# A nanobody against the UPF0102 protein A2382_02070

The starting design is a nanobody set against a helix and a strand of A2382_02070, a UPF0102 protein from the Microgenomates group.

Target sequence, possibly a single domain: MKKKNLTTGKLGEEIAEKFLKSKNYQIIDKNWGNKFGEIDLICRKNNIYVFVEVKTKVGDYFGTPENMFDQRKLFKVKKMANAYLTKHGLINTQSRIDVVAITLDRNRNTQNINHYEAVY

Starting nanobody, numbered sequentially rather than by an antibody scheme: QVQLVESGGGLVQTGGSLRLSCAASGRLSSDYLVGWFRQAPGKEREFVSSIIWEADIKFYANSVKGRFTISRDNAKNTVYLQMNSLKAEDTAVYYCAAGRIGSNGRLPEKLVKYWGQGTQVTVSS

In silico complex, binder last:
Amino acid sequence: MKKKNLTTGKLGEEIAEKFLKSKNYQIIDKNWGNKFGEIDLICRKNNIYVFVEVKTKVGDYFGTPENMFDQRKLFKVKKMANAYLTKHGLINTQSRIDVVAITLDRNRNTQNINHYEAVY
Amino acid sequence: QVQLVESGGGLVQTGGSLRLSCAASGRLSSDYLVGWFRQAPGKEREFVSSIIWEADIKFYANSVKGRFTISRDNAKNTVYLQMNSLKAEDTAVYYCAAGRIGSNGRLPEKLVKYWGQGTQVTVSS
Repeated sequence: MKKKNLTTGKLGEEIAEKFLKSKNYQIIDKNWGNKFGEIDLICRKNNIYVFVEVKTKVGDYFGTPENMFDQRKLFKVKKMANAYLTKHGLINTQSRIDVVAITLDRNRNTQNINHYEAVY
Repeated sequence: QVQLVESGGGLVQTGGSLRLSCAASGRLSSDYLVGWFRQAPGKEREFVSSIIWEADIKFYANSVKGRFTISRDNAKNTVYLQMNSLKAEDTAVYYCAAGRIGSNGRLPEKLVKYWGQGTQVTVSS
């Protein structure tokens, strides 16, 4: 097993998945998408579908929370989330978009995790 | 009811090591994490380290990173804090704490539900 073979982004998604599972989120799907985009994680908690954008950086900090929320990216995630809900017959189901921001140290160990709920 | 019991504190010279233990006497749910806080005389209690039990994901305050290591033993329902390269500023009462996972994956003091009684660590030159 070679964690060093994962890209920084894939390692971050793996960590985010484990983190959300420990917060009792049910993981429904990963890397769901089409030629127009991709959703990193699709989860369910308390009958709410949660679509998760995972952001990963090597270093000490992502900056302020405002810097985590690129509106163009979040709009694309929202469009993909609506596509998922439509495809699965879940149009009237409650949903939200979350961001999980992960900072790795230079040895690729988890340095920080921040979970921002309902960012869009 | 959950009780947290710390052990392993004591007097140690600068540069030395100690290992603290925190044994839980009840069952914690899977969405709990266990951690350590410390309070020096006249100071506010501060976060030291925590571990997300199920994911084995660990967090450290910047002041202890690289010197302290948190770990767990599932069979003994126990969390350890290995403290190496101790400095005078590490002198404090160390509290084991348990609570629900917060938004940042660390154990915010406001989310702590169970506190231990504390164990004194004294680092002398």

From CDR2, Ile52 and Ala55 rest on the target's helix at Phe19 and Lys18, respectively. Ile57 lies against target Thr110 and Ile113, and Phe59 against Asn112 and Ile113. From CDR3, Ile101 covers the helix at Phe19, Ser22 and Lys23, while Ser103 pairs backbone to backbone with His115 of the strand. Ser30 of CDR1 hydrogen-bonds to the target's loop residue Asn24.

Every structure here is computed, and each verdict on binding comes from assessing a modelled interface, not from measurement. All replacements are in the nanobody, and each mutant is compared with the reference, the best design up to that point.

## Threonine at 57 and leucine at 101

With threonine in place of Ile57 and leucine in place of Ile101, predicted affinity decreases sharply. The isoleucines had covered target Thr110 and Ile113 and the helix around Phe19, but the mutant cannot be placed reliably on the target. A poorer hydrophobic fit is plausible, though this pair does not show which replacement is responsible.

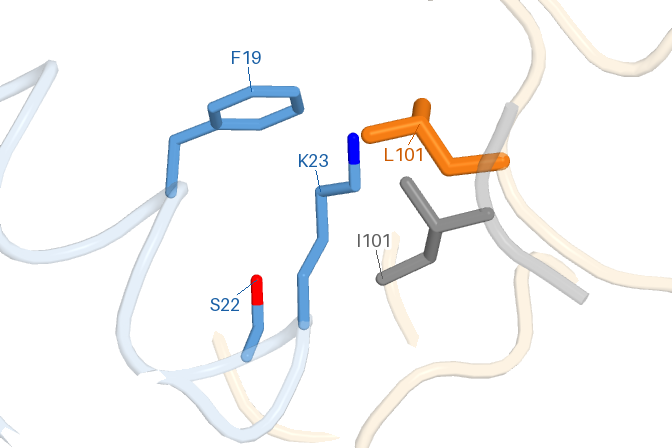
Leucine in place of Ile101, with the mutant overlaid on the earlier pose near target Phe19, Ser22 and Lys23 (old side chain gray, new orange, target blue). In every panel, a dashed line is a polar contact in that particular model; a bond that most other predictions lack is treated as absent in the text.

## Aspartate at 30 and serine at 31

Aspartate in place of Ser30, together with serine in place of Asp31, is predicted to impair binding. In the reference, Ser30 hydrogen-bonds to target Asn24, and Asp31 grazes Ser22 and Asn24. Shifting the negative charge along CDR1 may disturb this edge, but the mutant's pose is too uncertain to tell.

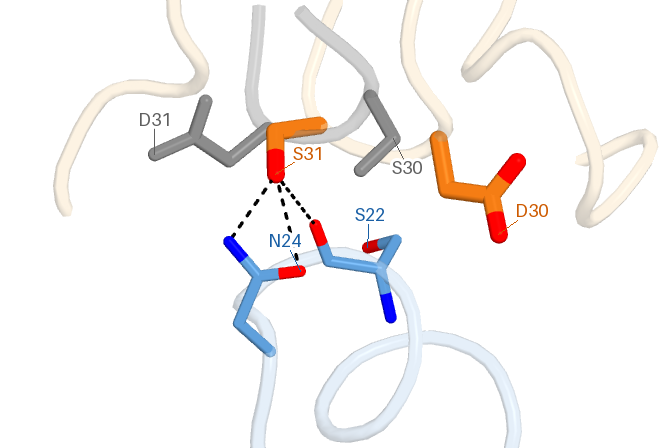
Aspartate in place of Ser30 and serine in place of Asp31, beside target Ser22 and Asn24.

## Asparagine at 103

Asparagine in place of Ser103 is predicted to improve binding greatly. The backbone pairing with target His115 survives, and the longer side chain now lies against that histidine and hydrogen-bonds to Lys23 and Glu117. An amide both accepts and donates hydrogen bonds, which probably lets it bridge these opposite charges where serine falls short. This mutant becomes the reference.

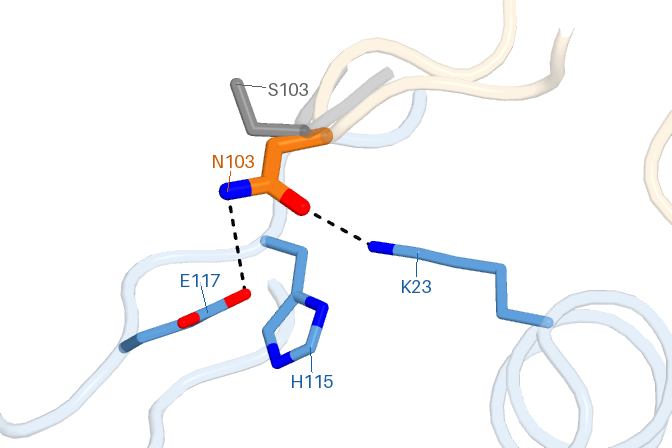
Asparagine in place of Ser103, with target Lys23, His115 and Glu117.

## Aspartate at 104 and alanine at 105

When the nanobody takes aspartate in place of Asn104 and alanine in place of Gly105, predicted affinity increases. Residue 104 only brushes target Ile113 and Asn114, before and after. Alanine keeps glycine's backbone hydrogen bond to Ile113 and adds a methyl group against Phe19 and Ile113.

Elsewhere, framework Lys65 forms a salt bridge with the target's Asp105, Asn103 gains a hydrogen bond to His115, and Arg106 settles against Asn112, while Ile52 loosens from Phe19. Filling a small hydrophobic gap is an attractive explanation, but the alanine's share cannot be separated from the aspartate's. Both are carried into the new reference.

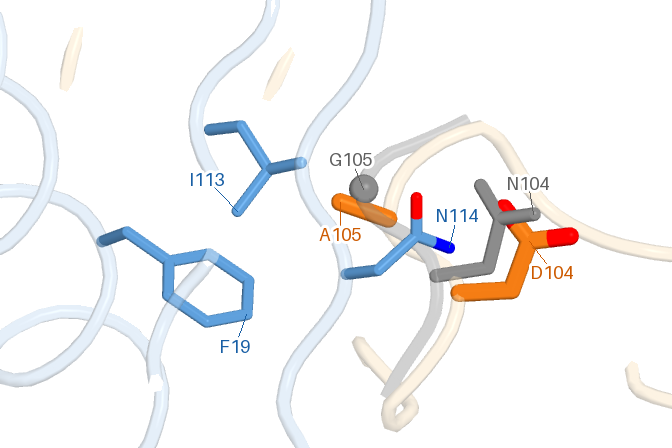
Aspartate in place of Asn104 and alanine in place of Gly105, near target Phe19, Ile113 and Asn114.

## Arginine at 99

Arginine in place of Gly99 is predicted to be harmful. Neither residue makes lasting contact with the target, so the larger side chain may act by reshaping CDR3. Ile101 loses target Ser22, Asn103 loses a hydrogen bond to His115, and Phe59 shifts from Asn112 to Gln111, although Ile52 regains Phe19. Glycine stays.

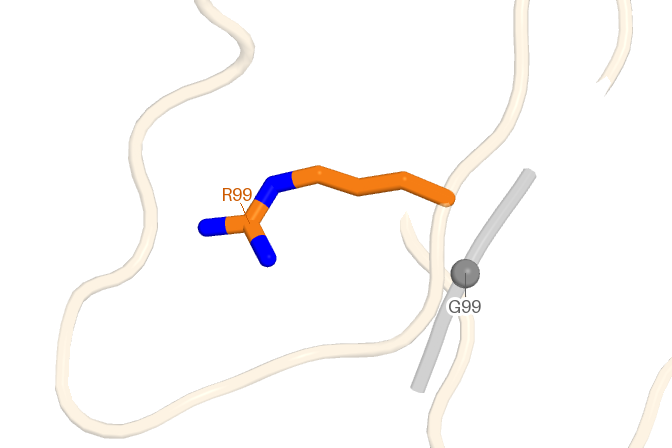
Arginine in place of Gly99, with no target residue close enough to draw.

## Leucine at 52 and asparagine at 104

Combining leucine in place of Ile52 with asparagine in place of Asp104 brings a large decrease in predicted affinity. Leucine presses on target Ser22, which isoleucine only skimmed, and residue 104 stays at the fringe of the strand. Ser30 gains a hydrogen bond to Ser22's backbone, but Ile101 loses Ser22, Asn103 loses a hydrogen bond to His115, and Arg106 no longer lies against Asn112. Leucine may displace Ile101, or the aspartate may have supported CDR3. Neither replacement is kept.

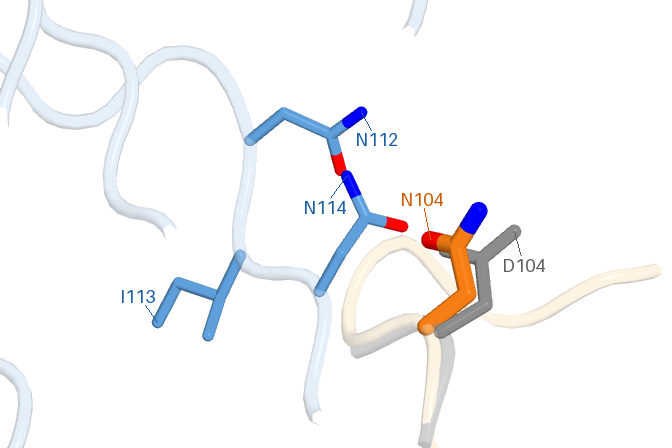
Asparagine in place of Asp104, beside target Asn112, Ile113 and Asn114.

## Arginine at 108

Predicted affinity decreases with arginine in place of Pro108. The position has no stable target contact in either form. Phe59 picks up target Gln111, but Lys65's salt bridge and Arg106's packing against Asn112 disappear. Proline restricts the backbone and may help hold this end of CDR3 in shape, and it is retained.

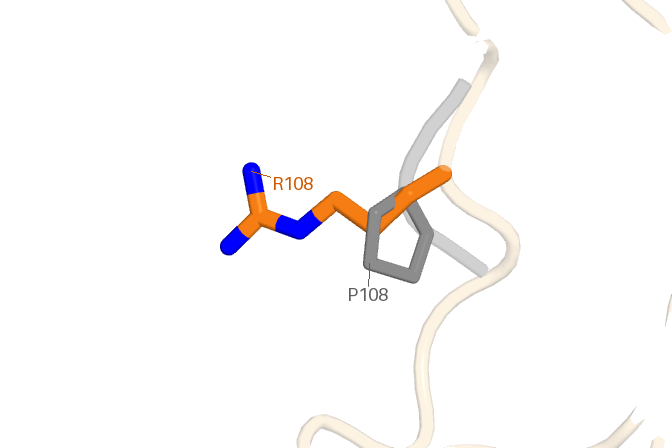
Arginine in place of Pro108, with no target residue within drawing range.

## Tyrosine at 31

Tyrosine in place of Asp31 is predicted to impair binding. Where aspartate hardly reached the target, the ring lies against Lys23 and Asn24, and the tyrosine hydrogen-bonds to Asn24. The only contact lost elsewhere is Arg106's packing on Asn112, so the contacts explain the result poorly. A larger footprint need not mean a better interface, and Asp31 remains.

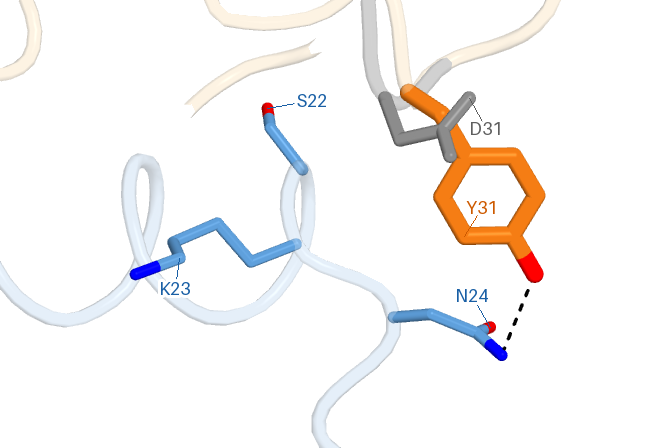
Tyrosine in place of Asp31, with target Ser22, Lys23 and Asn24.

## Threonine at 58 and arginine at 108

The mutant with threonine in place of Lys58 and arginine in place of Pro108 shows a decrease in predicted affinity. Residue 58 grazes target Thr110 either way, and residue 108 stays clear of the target. Arg106 again loses its packing on Asn112, as with Arg108 alone. The threonine does not rescue that replacement, and both are dropped.

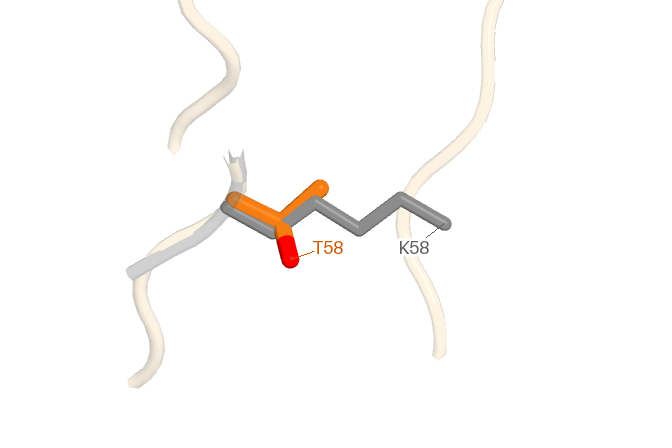
Threonine in place of Lys58, with no target residue near enough to show.

## Alanine at 29 and leucine at 106

Alanine in place of Ser29, paired with leucine in place of Arg106, is predicted to be harmful. Position 29 has no consistent contact before or after. Leucine still rests on target Asn112 but cannot supply arginine's hydrogen bond. Ile52 returns to Phe19, while Asn103 loses its bond to Glu117. The missing polar contacts are a likely cause, though the pair leaves this open. The reference stands.

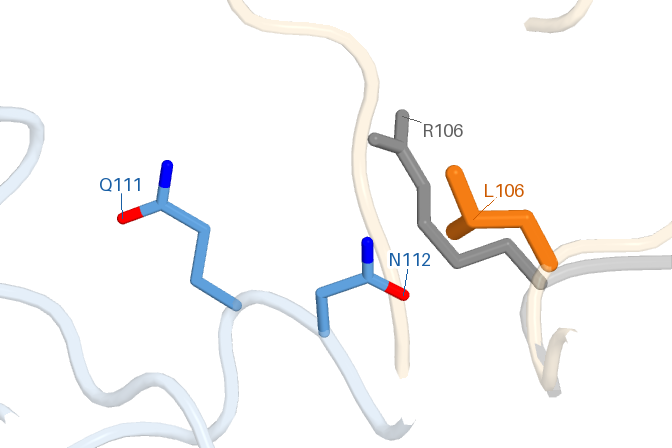
Leucine in place of Arg106, near target Gln111 and Asn112.

## Threonine at 58 and leucine at 101

With threonine in place of Lys58 and leucine in place of Ile101, predicted affinity decreases. Residue 58 remains marginal at target Thr110, and leucine meets the same Phe19, Ser22 and Lys23 as isoleucine. The contacts do not account for the loss. Either the altered branching or the missing charge could matter, and neither replacement is adopted.

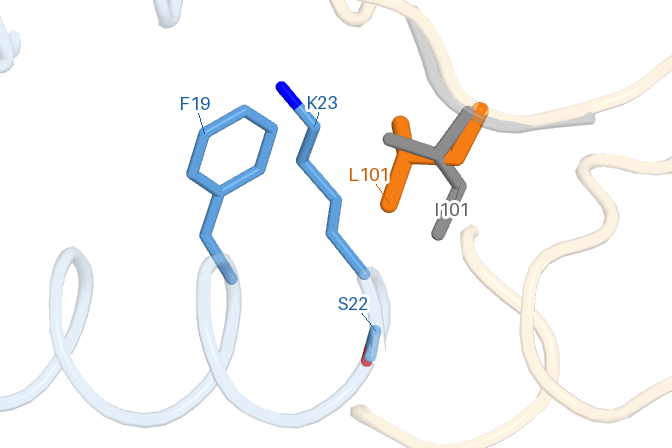
Leucine in place of Ile101, against target Phe19, Ser22 and Lys23.

## Leucine at 106

On its own, leucine in place of Arg106 is predicted to impair binding. Packing on target Asn112 persists without the hydrogen bond. Although Ile52 recovers Phe19, Lys65 loses its salt bridge and Asn103 loses hydrogen bonds to His115 and Glu117. Arginine's polar tip therefore seems to help align the loop along the strand, and arginine stays.

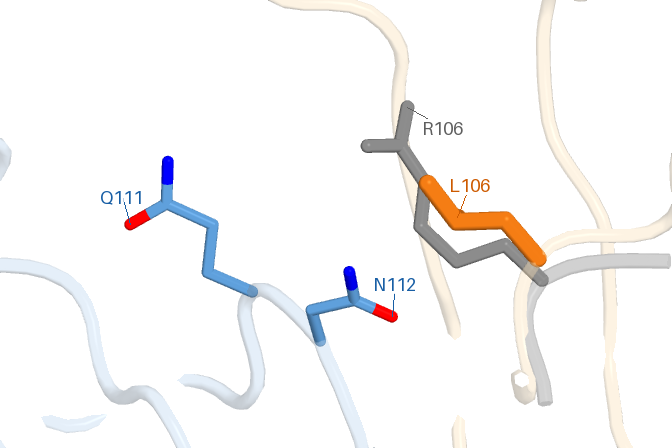
Leucine in place of Arg106 as a single replacement, beside target Gln111 and Asn112.

## Tryptophan at 59

Tryptophan in place of Phe59 is predicted to be very harmful. Phenylalanine lies across target Thr110, Asn112 and Ile113. Tryptophan gains a hydrogen bond to the backbone of Gln111 but packs only on Ile113, and Arg106 also loses its packing on Asn112. The larger ring system probably cannot lie as snugly here, so phenylalanine is kept.

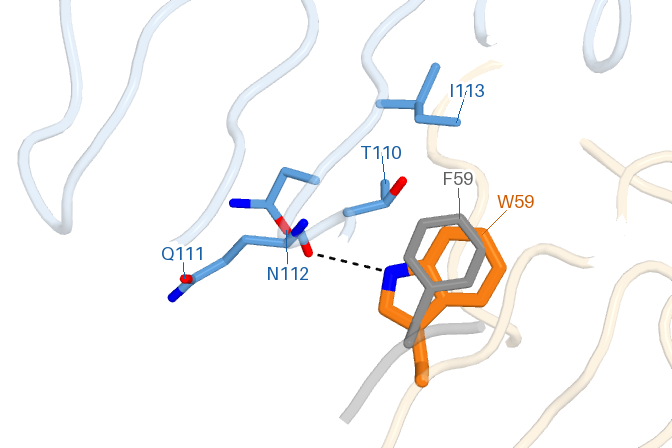
Tryptophan in place of Phe59, with target Thr110, Gln111, Asn112 and Ile113.

## Aspartate at 103

Predicted affinity decreases with aspartate in place of Asn103. Backbone pairing and packing with target His115 remain, and the carboxylate forms a salt bridge with Lys23. However, it gives up the side-chain hydrogen bonds to His115 and Glu117 and brings a negative charge close to that glutamate. The site appears to prefer a neutral group that serves both charged neighbors, and asparagine stays.

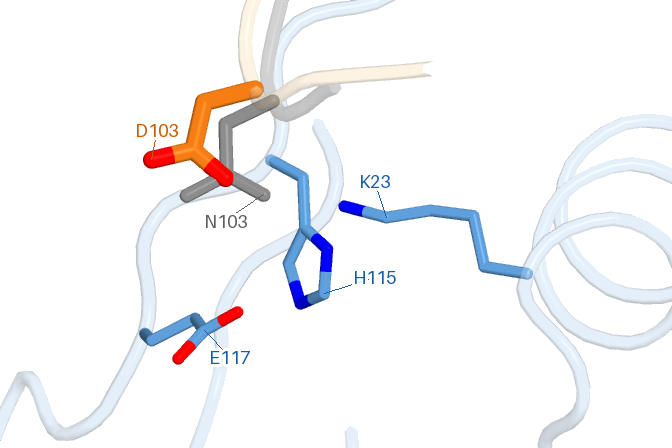
Aspartate in place of Asn103, among target Lys23, His115 and Glu117.

## Threonine at 57

Threonine in place of Ile57, with no other replacement, is predicted to impair binding severely. In the reference, isoleucine spans the target from Lys18 and Phe19 to Thr110 and Ile113, whereas the mutant finds no dependable pose. Threonine is similarly branched but smaller and polar, and probably cannot cover this hydrophobic patch. That could also explain the first mutant's result. Ile57 is retained.

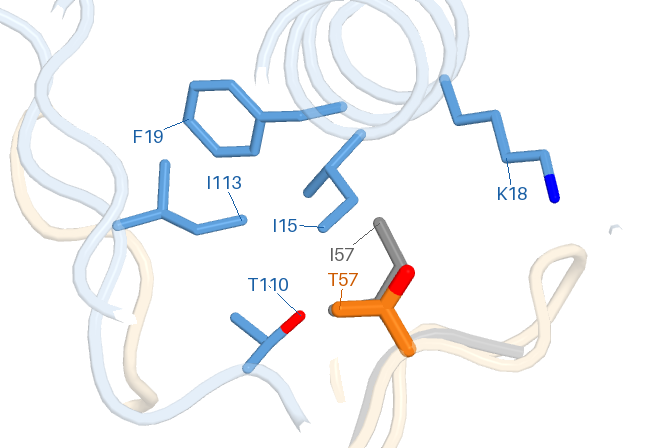
Threonine in place of Ile57, with the mutant overlaid on the earlier pose near target Ile15, Lys18, Phe19, Thr110 and Ile113.

## Threonine at 101

Threonine in place of Ile101 is predicted to be harmful. It keeps target Phe19 and Lys23 but no longer packs on Ser22, while Phe59 gains Gln111. Reduced nonpolar coverage of the helix is a likely reason. Leucine kept all of isoleucine's partners in a mutant that also fared worse, so shape may count too. Isoleucine stays.

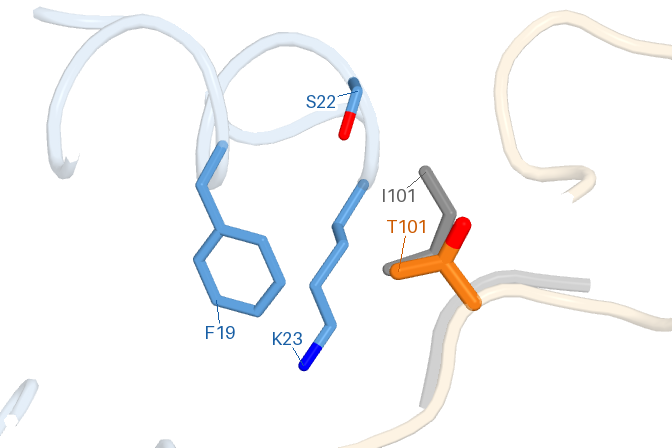
Threonine in place of Ile101, beside target Phe19, Ser22 and Lys23.

## What the target asks of a binder

The best design has asparagine in place of Ser103, aspartate in place of Asn104 and alanine in place of Gly105. Its predicted affinity is far above that of the start, with moderate confidence in the modelled interface.

Final sequence: QVQLVESGGGLVQTGGSLRLSCAASGRLSSDYLVGWFRQAPGKEREFVSSIIWEADIKFYANSVKGRFTISRDNAKNTVYLQMNSLKAEDTAVYYCAAGRIGNDARLPEKLVKYWGQGTQVTVSS

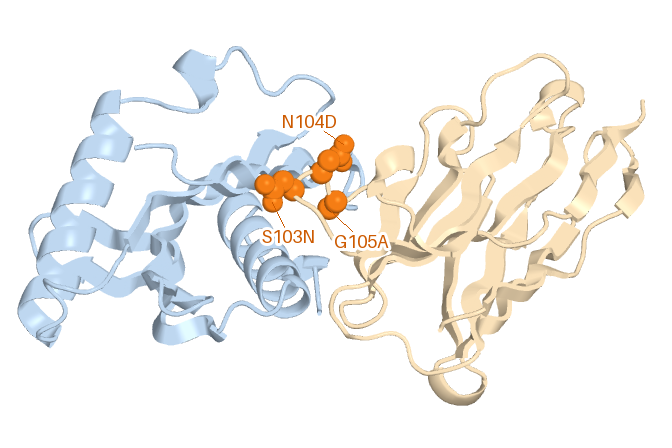
The whole final complex, with the target pale blue, the nanobody pale orange and side chains that differ from the start as orange spheres.

The predictions favor close-fitting hydrophobic side chains around target Phe19 and Ile113: isoleucine at nanobody positions 57 and 101, phenylalanine at 59, and alanine at 105, the last supported only together with Asp104. They also favor CDR3 pairing its backbone with the target's strand at Ile113 and His115. Along that pairing, a neutral amide at 103 links target Lys23 and Glu117, and arginine at 106 hydrogen-bonds to Asn112. Framework Lys65 adds a salt bridge to the target's Asp105.

The predictions disfavor small polar threonine at 57 or 101, tryptophan at 59, a negative charge at 103 and leucine at 106. They also argue against tyrosine at 31 and against arginine in place of Gly99 or Pro108, two residues that may shape the binding loop from outside the interface.